Mutating a nanobody against 5-hydroxyisourate hydrolase

The starting design is a 126-residue nanobody (VHH) modelled with all three CDR loops against the strands and neighbouring loops of its target, 5-hydroxyisourate hydrolase from Bacillaceae. Every binding verdict here is computed from the interface of a predicted structure, and nothing is measured.

Target sequence: MALTTQVLDLTHGKPAENVLVELYMRHEQSFQRELINANYTNTEGLLEAPLLTEKQMMKADYEILFYIGDYFRKKNLELEEPVFLDIIPIRFGINDETSHYHVPLHVSTWGYQIYQEKLS

Starting nanobody: QVQLVESGGGLVQAGDSLRLSCAASGRTVRNLLMAWFRQAPGKEREFVAAILPAVDKTYYADSVRGRFTISKDNAKNTVNLRMNSLKSEDTAIYYCAAAVNGYVREPGSEDFYDYWGQGTQVTVSS

The two are predicted to dock like this:
Amino acid sequence: MALTTQVLDLTHGKPAENVLVELYMRHEQSFQRELINANYTNTEGLLEAPLLTEKQMMKADYEILFYIGDYFRKKNLELEEPVFLDIIPIRFGINDETSHYHVPLHVSTWGYQIYQEKLS
Amino acid sequence: QVQLVESGGGLVQAGDSLRLSCAASGRTVRNLLMAWFRQAPGKEREFVAAILPAVDKTYYADSVRGRFTISKDNAKNTVNLRMNSLKSEDTAIYYCAAAVNGYVREPGSEDFYDYWGQGTQVTVSS
Repeated sequence: MALTTQVLDLTHGKPAENVLVELYMRHEQSFQRELINANYTNTEGLLEAPLLTEKQMMKADYEILFYIGDYFRKKNLELEEPVFLDIIPIRFGINDETSHYHVPLHVSTWGYQIYQEKLS
Repeated sequence: QVQLVESGGGLVQAGDSLRLSCAASGRTVRNLLMAWFRQAPGKEREFVAAILPAVDKTYYADSVRGRFTISKDNAKNTVNLRMNSLKSEDTAIYYCAAAVNGYVREPGSEDFYDYWGQGTQVTVSS
């Protein structure tokens, strides 16, 4: 029972290391978001700890920010500014805090794909 | 595995400033939730300050807010605590702590931290 993510770099065919990932919880009443977790991806494109552990899982609306623009700039790509994809926001809900949520991001400089994977 | 070694403690007079440093090995401080705790004689260990991984967001105990500043030096792989306007009640052993989880809701909870240093003594005299 956890919320996890992974960032995979489709442009280079490998995990994306050192991507900043931020998790926010959205509050119905305030229309503001609360920062819950933040860290960089490791050499496997994973975070060393889940975005939410079993104890931290809670029904809510969430948003993950993936800072892929900074990642691709460091790869010394010849990117025009402003970059087409700088920060990818993914808003989603958790309605069953007893489930495992794995939310991988597959990304290139021109596009991305994200979806929930079910884990046994 | 992360090892933490504090330094910079000592004897100072009330009103002085002091800078503590915590050297980390095994992982970069950029990717760690880093914190300072302190324990005065006869008291329970208490939260002082924390700094999140990746972002510069900081948290302070009310007793030190405005006087203490936590910061990271990624080049030296250290976290620092600059302590200004020291008071006798700041006398304590100061501990560096680290967690691999960047969860922000419980930075003051000792149980949240995975790694601890041995501590450095700060003594503030009148």

Numbering is sequential along each chain, with no antibody scheme. CDR3 runs along a target strand, where binder V100, G102 and V104 make backbone hydrogen bonds to target N39, N37 and I36, respectively. Binder N101 also bonds to target N37, binder Y103 rests against target I36 and Q56, and binder R105 forms a salt bridge with target E34. CDR1 reaches target N18, Y40 and E48, while CDR2 covers target N39 and Y40.

Each variant is compared with the reference, meaning the best design so far, initially this one.

Variant 1. The predicted affinity with Y103->N in CDR3 trails that of the reference. The tyrosine spans target I36 on the strand and Q56 on a helix, whereas the asparagine variant has no reliable placement. A small amide probably cannot replace the ring's broad packing surface.

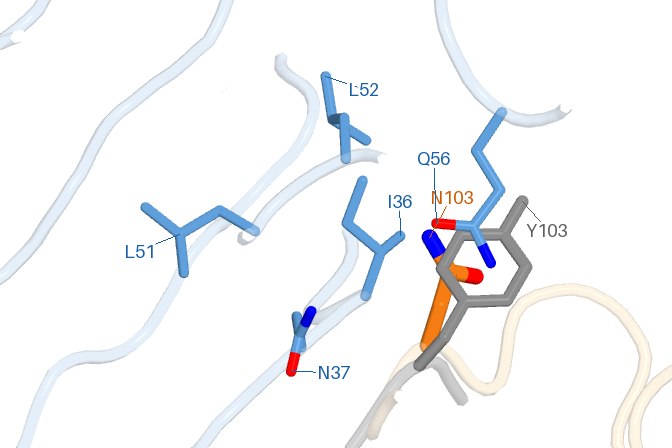
Y103->N near target I36, N37, L51, L52 and Q56, with the old side chain gray, the new one orange and target residues blue. In every panel, a dashed line is a polar contact in that particular model; the text follows the consensus of the predictions, so the two can differ.

Variant 2. Y103->R seems to hurt predicted binding badly. The nanobody no longer settles into a dependable pose. Arginine has plenty of reach, but a flexible, charged side chain is likely a poor partner for hydrophobic target I36.

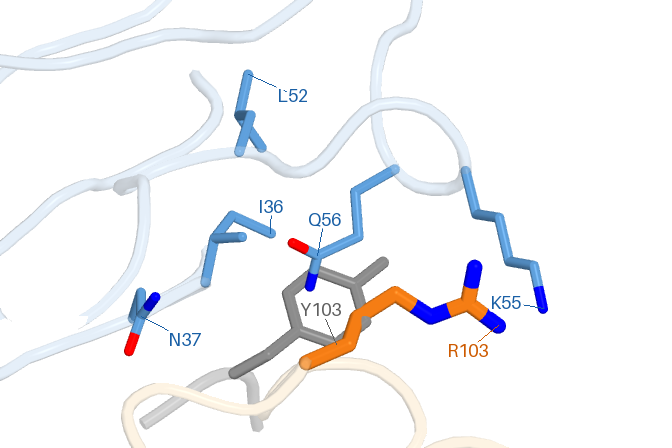
Y103->R near target I36, N37, L52, K55 and Q56.

Variant 3. Y103->D, applied to this nanobody, is expected to yield a much looser binder. No trustworthy complex emerges. Aspartate removes the ring and puts a charge beside target I36, where shedding its water would presumably be costly.

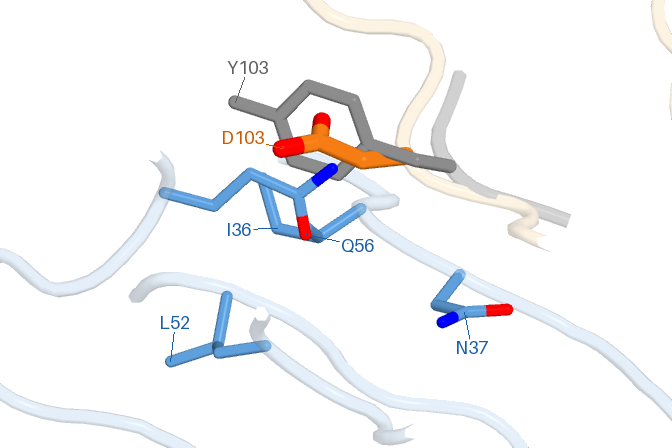
Y103->D near target I36, N37, L52 and Q56.

Variant 4. The bottom line on V104->L in CDR3 is poorer predicted binding. The main-chain hydrogen bond with target I36 survives, but valine's packing against target L35 and I36 is gone. New CDR2 contacts, binder L52 with target L35 and binder V55 with target L20, do not compensate. A compact, beta-branched residue may suit this strand pairing better.

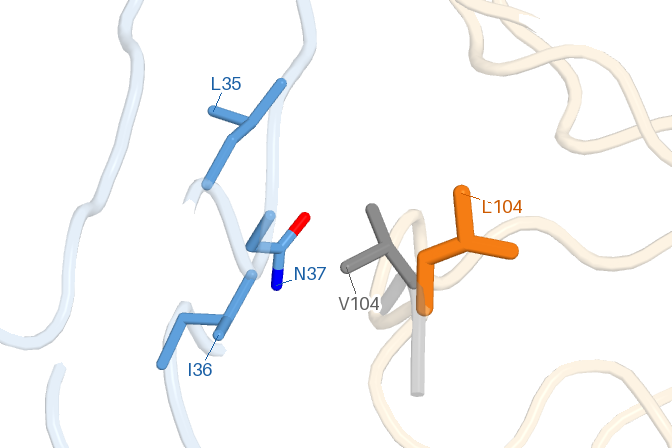
V104->L beside target L35, I36 and N37.

Variant 5. The computed affinity with Y103->M falls far below that of the reference. Without the ring against target I36 and Q56, the pose is again uncertain. Methionine is nonpolar, so hydrophobicity alone appears insufficient here.

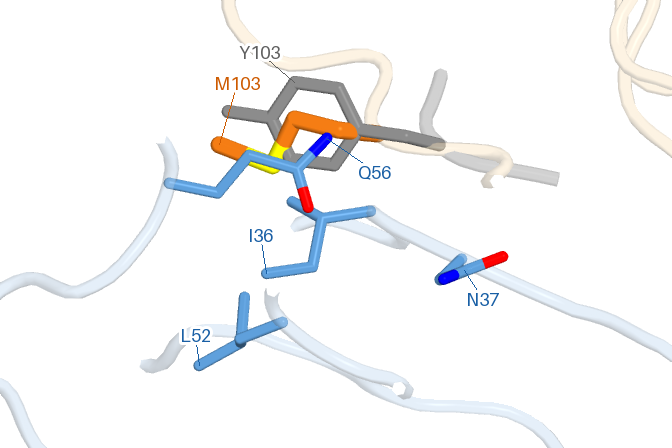
Y103->M near target I36, N37, L52 and Q56.

Variant 6. G102->L in CDR3 looks very harmful to modelled binding. Glycine bonds through its backbone to target N37, and the leucine variant cannot be placed with confidence. A bulky side chain may block that close approach or disfavor a backbone shape that glycine adopts easily.

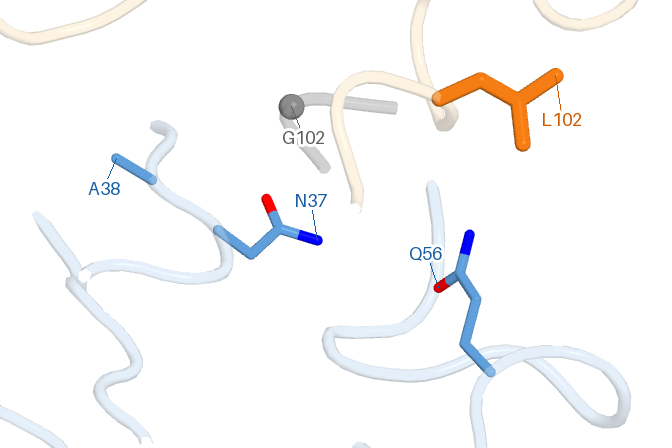
G102->L laid onto the reference pose, with target N37, A38 and Q56.

Variant 7. Y103->W yields a looser binder in the prediction. Tryptophan holds a pose and stays against target I36, but loses target Q56, while binder N31 comes off target Y40. An aromatic face seems useful here, although the larger indole apparently fits less well than tyrosine.

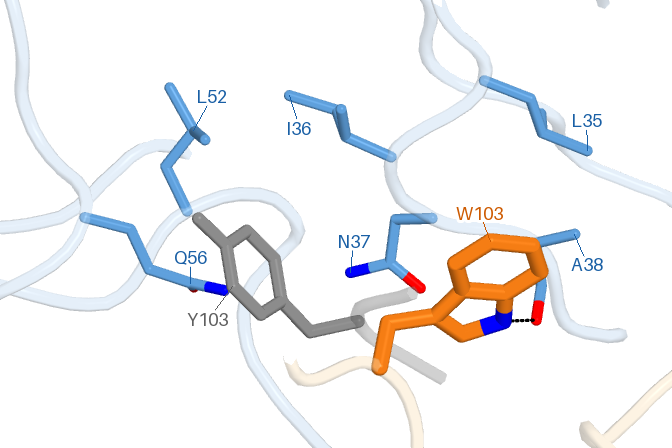
Y103->W among target L35, I36, N37, A38, L52 and Q56.

Variant 8. The verdict on Y103->L is much poorer predicted binding. The packing against target I36 and Q56 gives way to an unresolved pose. As with methionine, an aliphatic side chain seems unable to stand in for a flat ring.

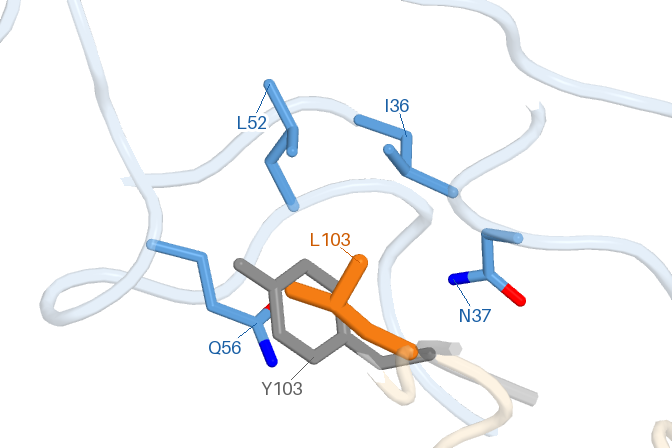
Y103->L near target I36, N37, L52 and Q56.

Variant 9. The expected affinity with N101->T in CDR3 roughly equals that of the reference. Asparagine bonds to target N37 and lies against target A49, while threonine only grazes them. The loop trades its backbone bonds to target N37 and N39 for one with target A38, and binder Y103 picks up target L52. These shifts may cancel out, and the starting design remains the reference.

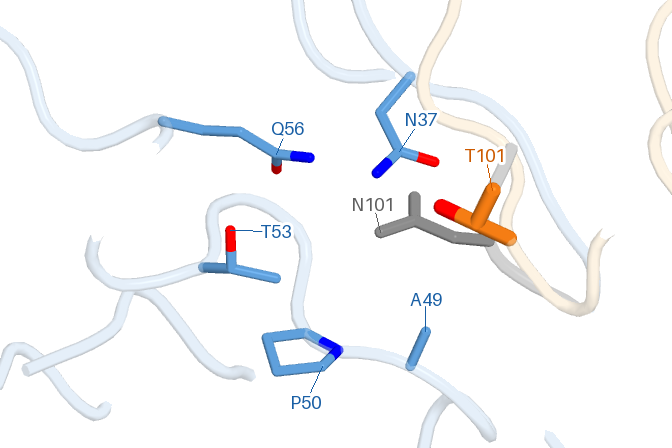
N101->T near target N37, A49, P50, T53 and Q56.

Variant 10. R30->V/F112->Y seems to help predicted binding and becomes the reference. In CDR1, valine gives up arginine's hydrogen bond to target N18 and its packing against target Y40, but also removes a positive charge near target K74. In CDR3, either ring at 112 just brushes target Q56. Reduced repulsion could contribute, but neither mutation can be credited alone.

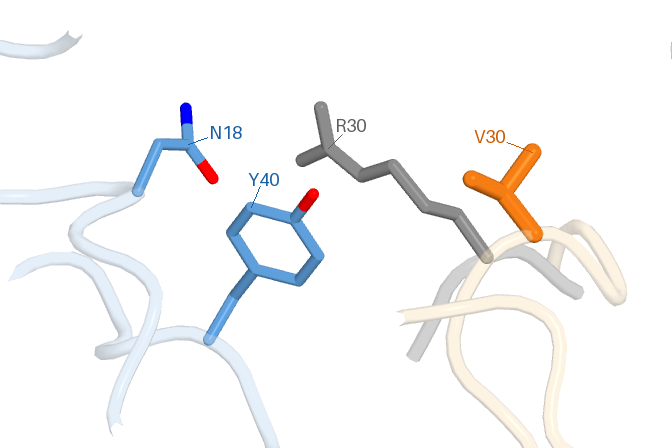
R30->V with target N18 and Y40.

Variant 11. N31->R, applied to CDR1, yields a tighter modelled binder and is carried forward. Asparagine only rests against target Y40. Arginine keeps that contact and adds hydrogen bonds to target N18 and the backbone of target T41. Its length and multiple donors plausibly let it reach acceptors that asparagine cannot.

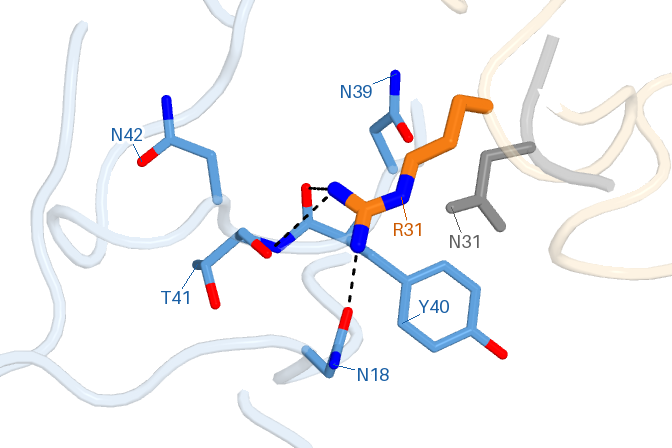
N31->R among target N18, N39, Y40, T41 and N42.

Variant 12. The upshot of R27->K/R31->L/V55->L/Y103->F is far poorer computed binding. In the reference, binder R27 pairs with target E48, binder V55 in CDR2 sits against target L20, E22 and A38, and binder Y103 covers target I36 and Q56. The variant has no credible pose. Leucine cannot make the side-chain hydrogen bonds of binder R31, which makes it one suspect, but the four effects cannot be separated.

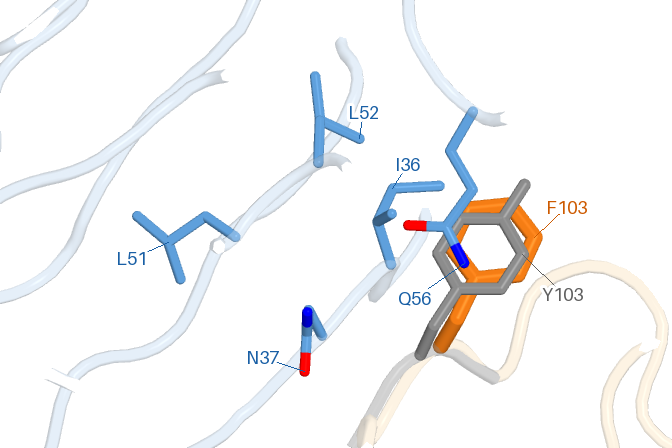
Y103->F near target I36, N37, L51, L52 and Q56.

Variant 13. The predicted affinity with G102->I/Y112->K, both in CDR3, trails that of the reference by a wide margin. Glycine bonds to target N37 and tyrosine merely skims target Q56, but with both replaced the docking is uncertain. Variant 6 points toward bulk at 102 as the cause, though the lysine may contribute.

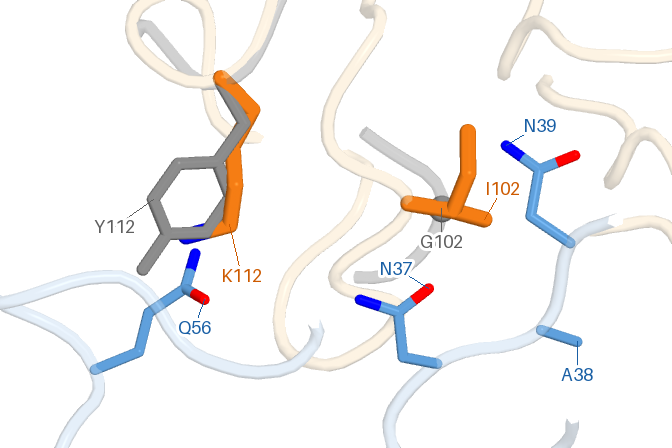
G102->I/Y112->K with target N37, A38, N39 and Q56.

Variant 14. N101->K/R105->K in CDR3 seems to damage modelled binding severely. The reference uses these residues to engage target N37 and A49 from 101, and target M25, E34 and I36 from 105. The variant finds no convincing pose. Lysine may be too long at 101 or may poorly mimic arginine's flat guanidinium at 105.

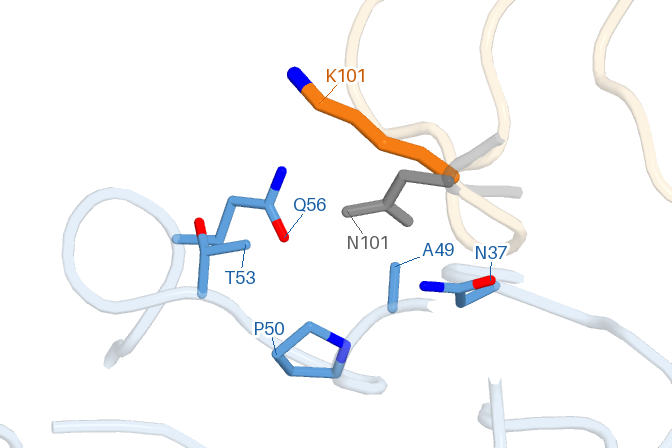
N101->K laid onto the reference pose, with target N37, A49, P50, T53 and Q56.

Variant 15. T28->S in CDR1 is predicted to yield a much looser binder. Neither residue has a lasting contact with the target. Elsewhere, binder R31 loses its packing against target Y40 but gains a backbone bond to target N39, and CDR2 swaps some partners. These contacts do not explain so large a drop.

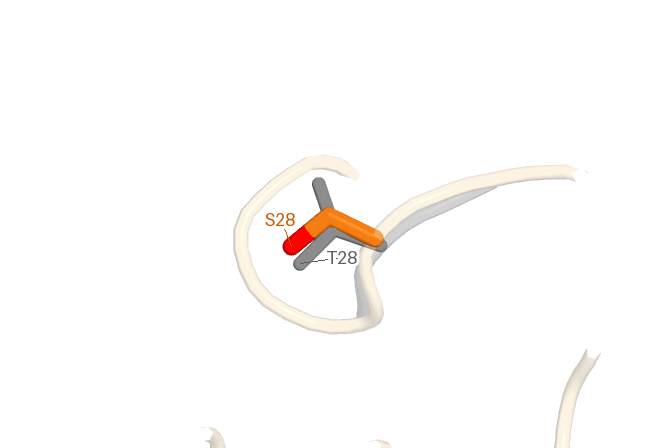
T28->S, with no target residue close enough to be drawn.

Variant 16. The bottom line on Y112->H in CDR3 is improved predicted binding, so it joins the reference. Histidine, like tyrosine, hardly reaches target Q56. Binder R31 gains a backbone bond to target N39, while binder R27 loses its salt bridge with target E48. The contacts offer no clear reason for the gain.

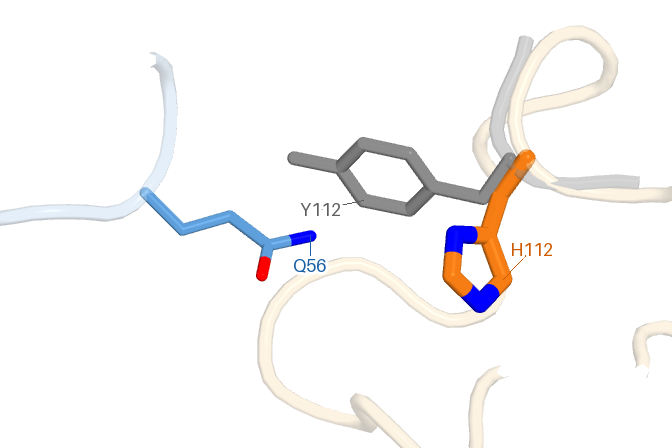
Y112->H beside target Q56.

Variant 17. The computed affinity with R31->N/A54->P lies far below that of the reference. Binder R31 bonds to target N18 and the N39 to T41 stretch, and binder A54 in CDR2 touches target Y40. With both changed, no reliable pose remains. Undoing variant 11 probably costs something, and proline may also distort CDR2.

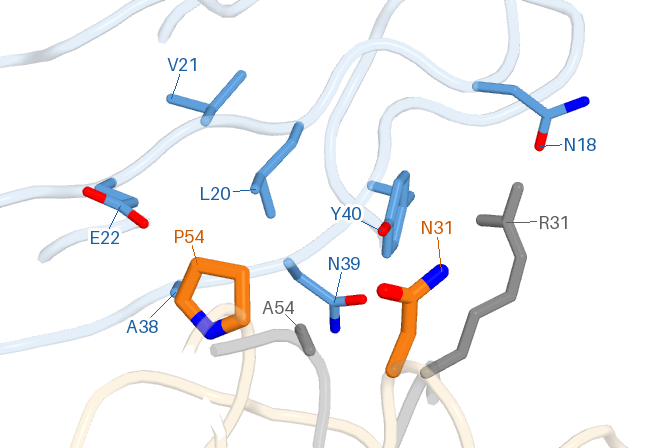
R31->N/A54->P laid onto the reference pose, with target N18, L20, V21, E22, A38, N39 and Y40.

Variant 18. V30->R/P53->G/Y103->F/P107->A seems to help predicted binding and is kept. The restored binder R30 leans on target Y40, so valine is not required there. Binder F103 retains tyrosine's packing against target I36, L52 and Q56, though not its backbone bond to target N37, which suggests the hydroxyl is dispensable. Binder positions 53 in CDR2 and 107 in CDR3 have no stable target contact before or after. Removing their prolines may let the loops adjust, as binder A54 gains target A38 and N39, but no single mutation can claim the improvement.

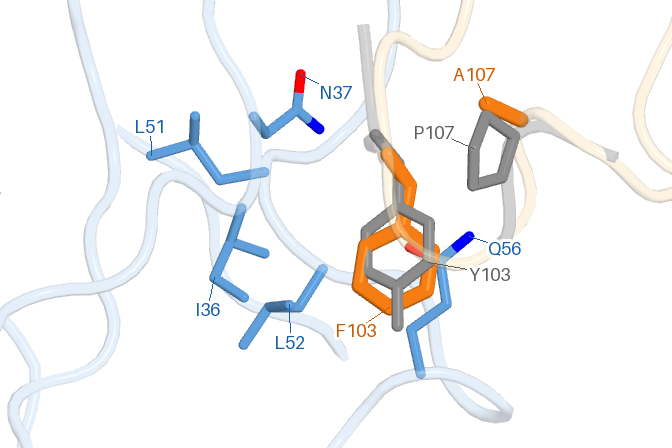
Y103->F/P107->A with target I36, N37, L51, L52 and Q56.

Variant 18 is the best design overall, with a confidently modelled interface and far better predicted binding than the start. Its net mutations are N31->R/P53->G/Y103->F/P107->A/F112->H.

Final nanobody: QVQLVESGGGLVQAGDSLRLSCAASGRTVRRLLMAWFRQAPGKEREFVAAILGAVDKTYYADSVRGRFTISKDNAKNTVNLRMNSLKSEDTAIYYCAAAVNGFVREAGSEDHYDYWGQGTQVTVSS

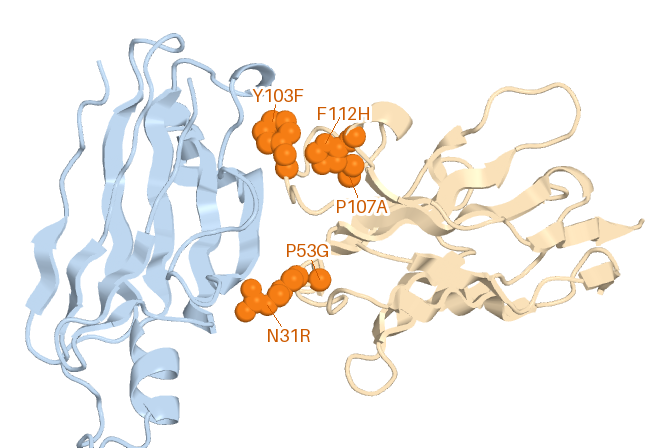
The whole final complex, with the target pale blue, the binder pale orange and side chains that differ from the start as orange spheres.

For this target, the predictions favor a CDR3 that hydrogen bonds along the strand around target I36 and N37. On the binder, that means glycine at 102, a phenylalanine or tyrosine ring at 103 and compact valine at 104. Binder position 101 accepts asparagine or threonine, and every improved design keeps binder R105 opposite target E34. In CDR1, arginine at 31 gives the best-explained single gain, reaching target N18 and the backbone around target T41. In CDR2, the small nonpolar A54 and V55 cover target L20, A38 and Y40.

The predictions disfavor bulk at binder position 102, leucine at 104, and charged, small polar, aliphatic or oversized side chains at 103. They also prefer threonine to serine at 28 and histidine to tyrosine at 112, so a binder residue with little direct contact should not be assumed free to change.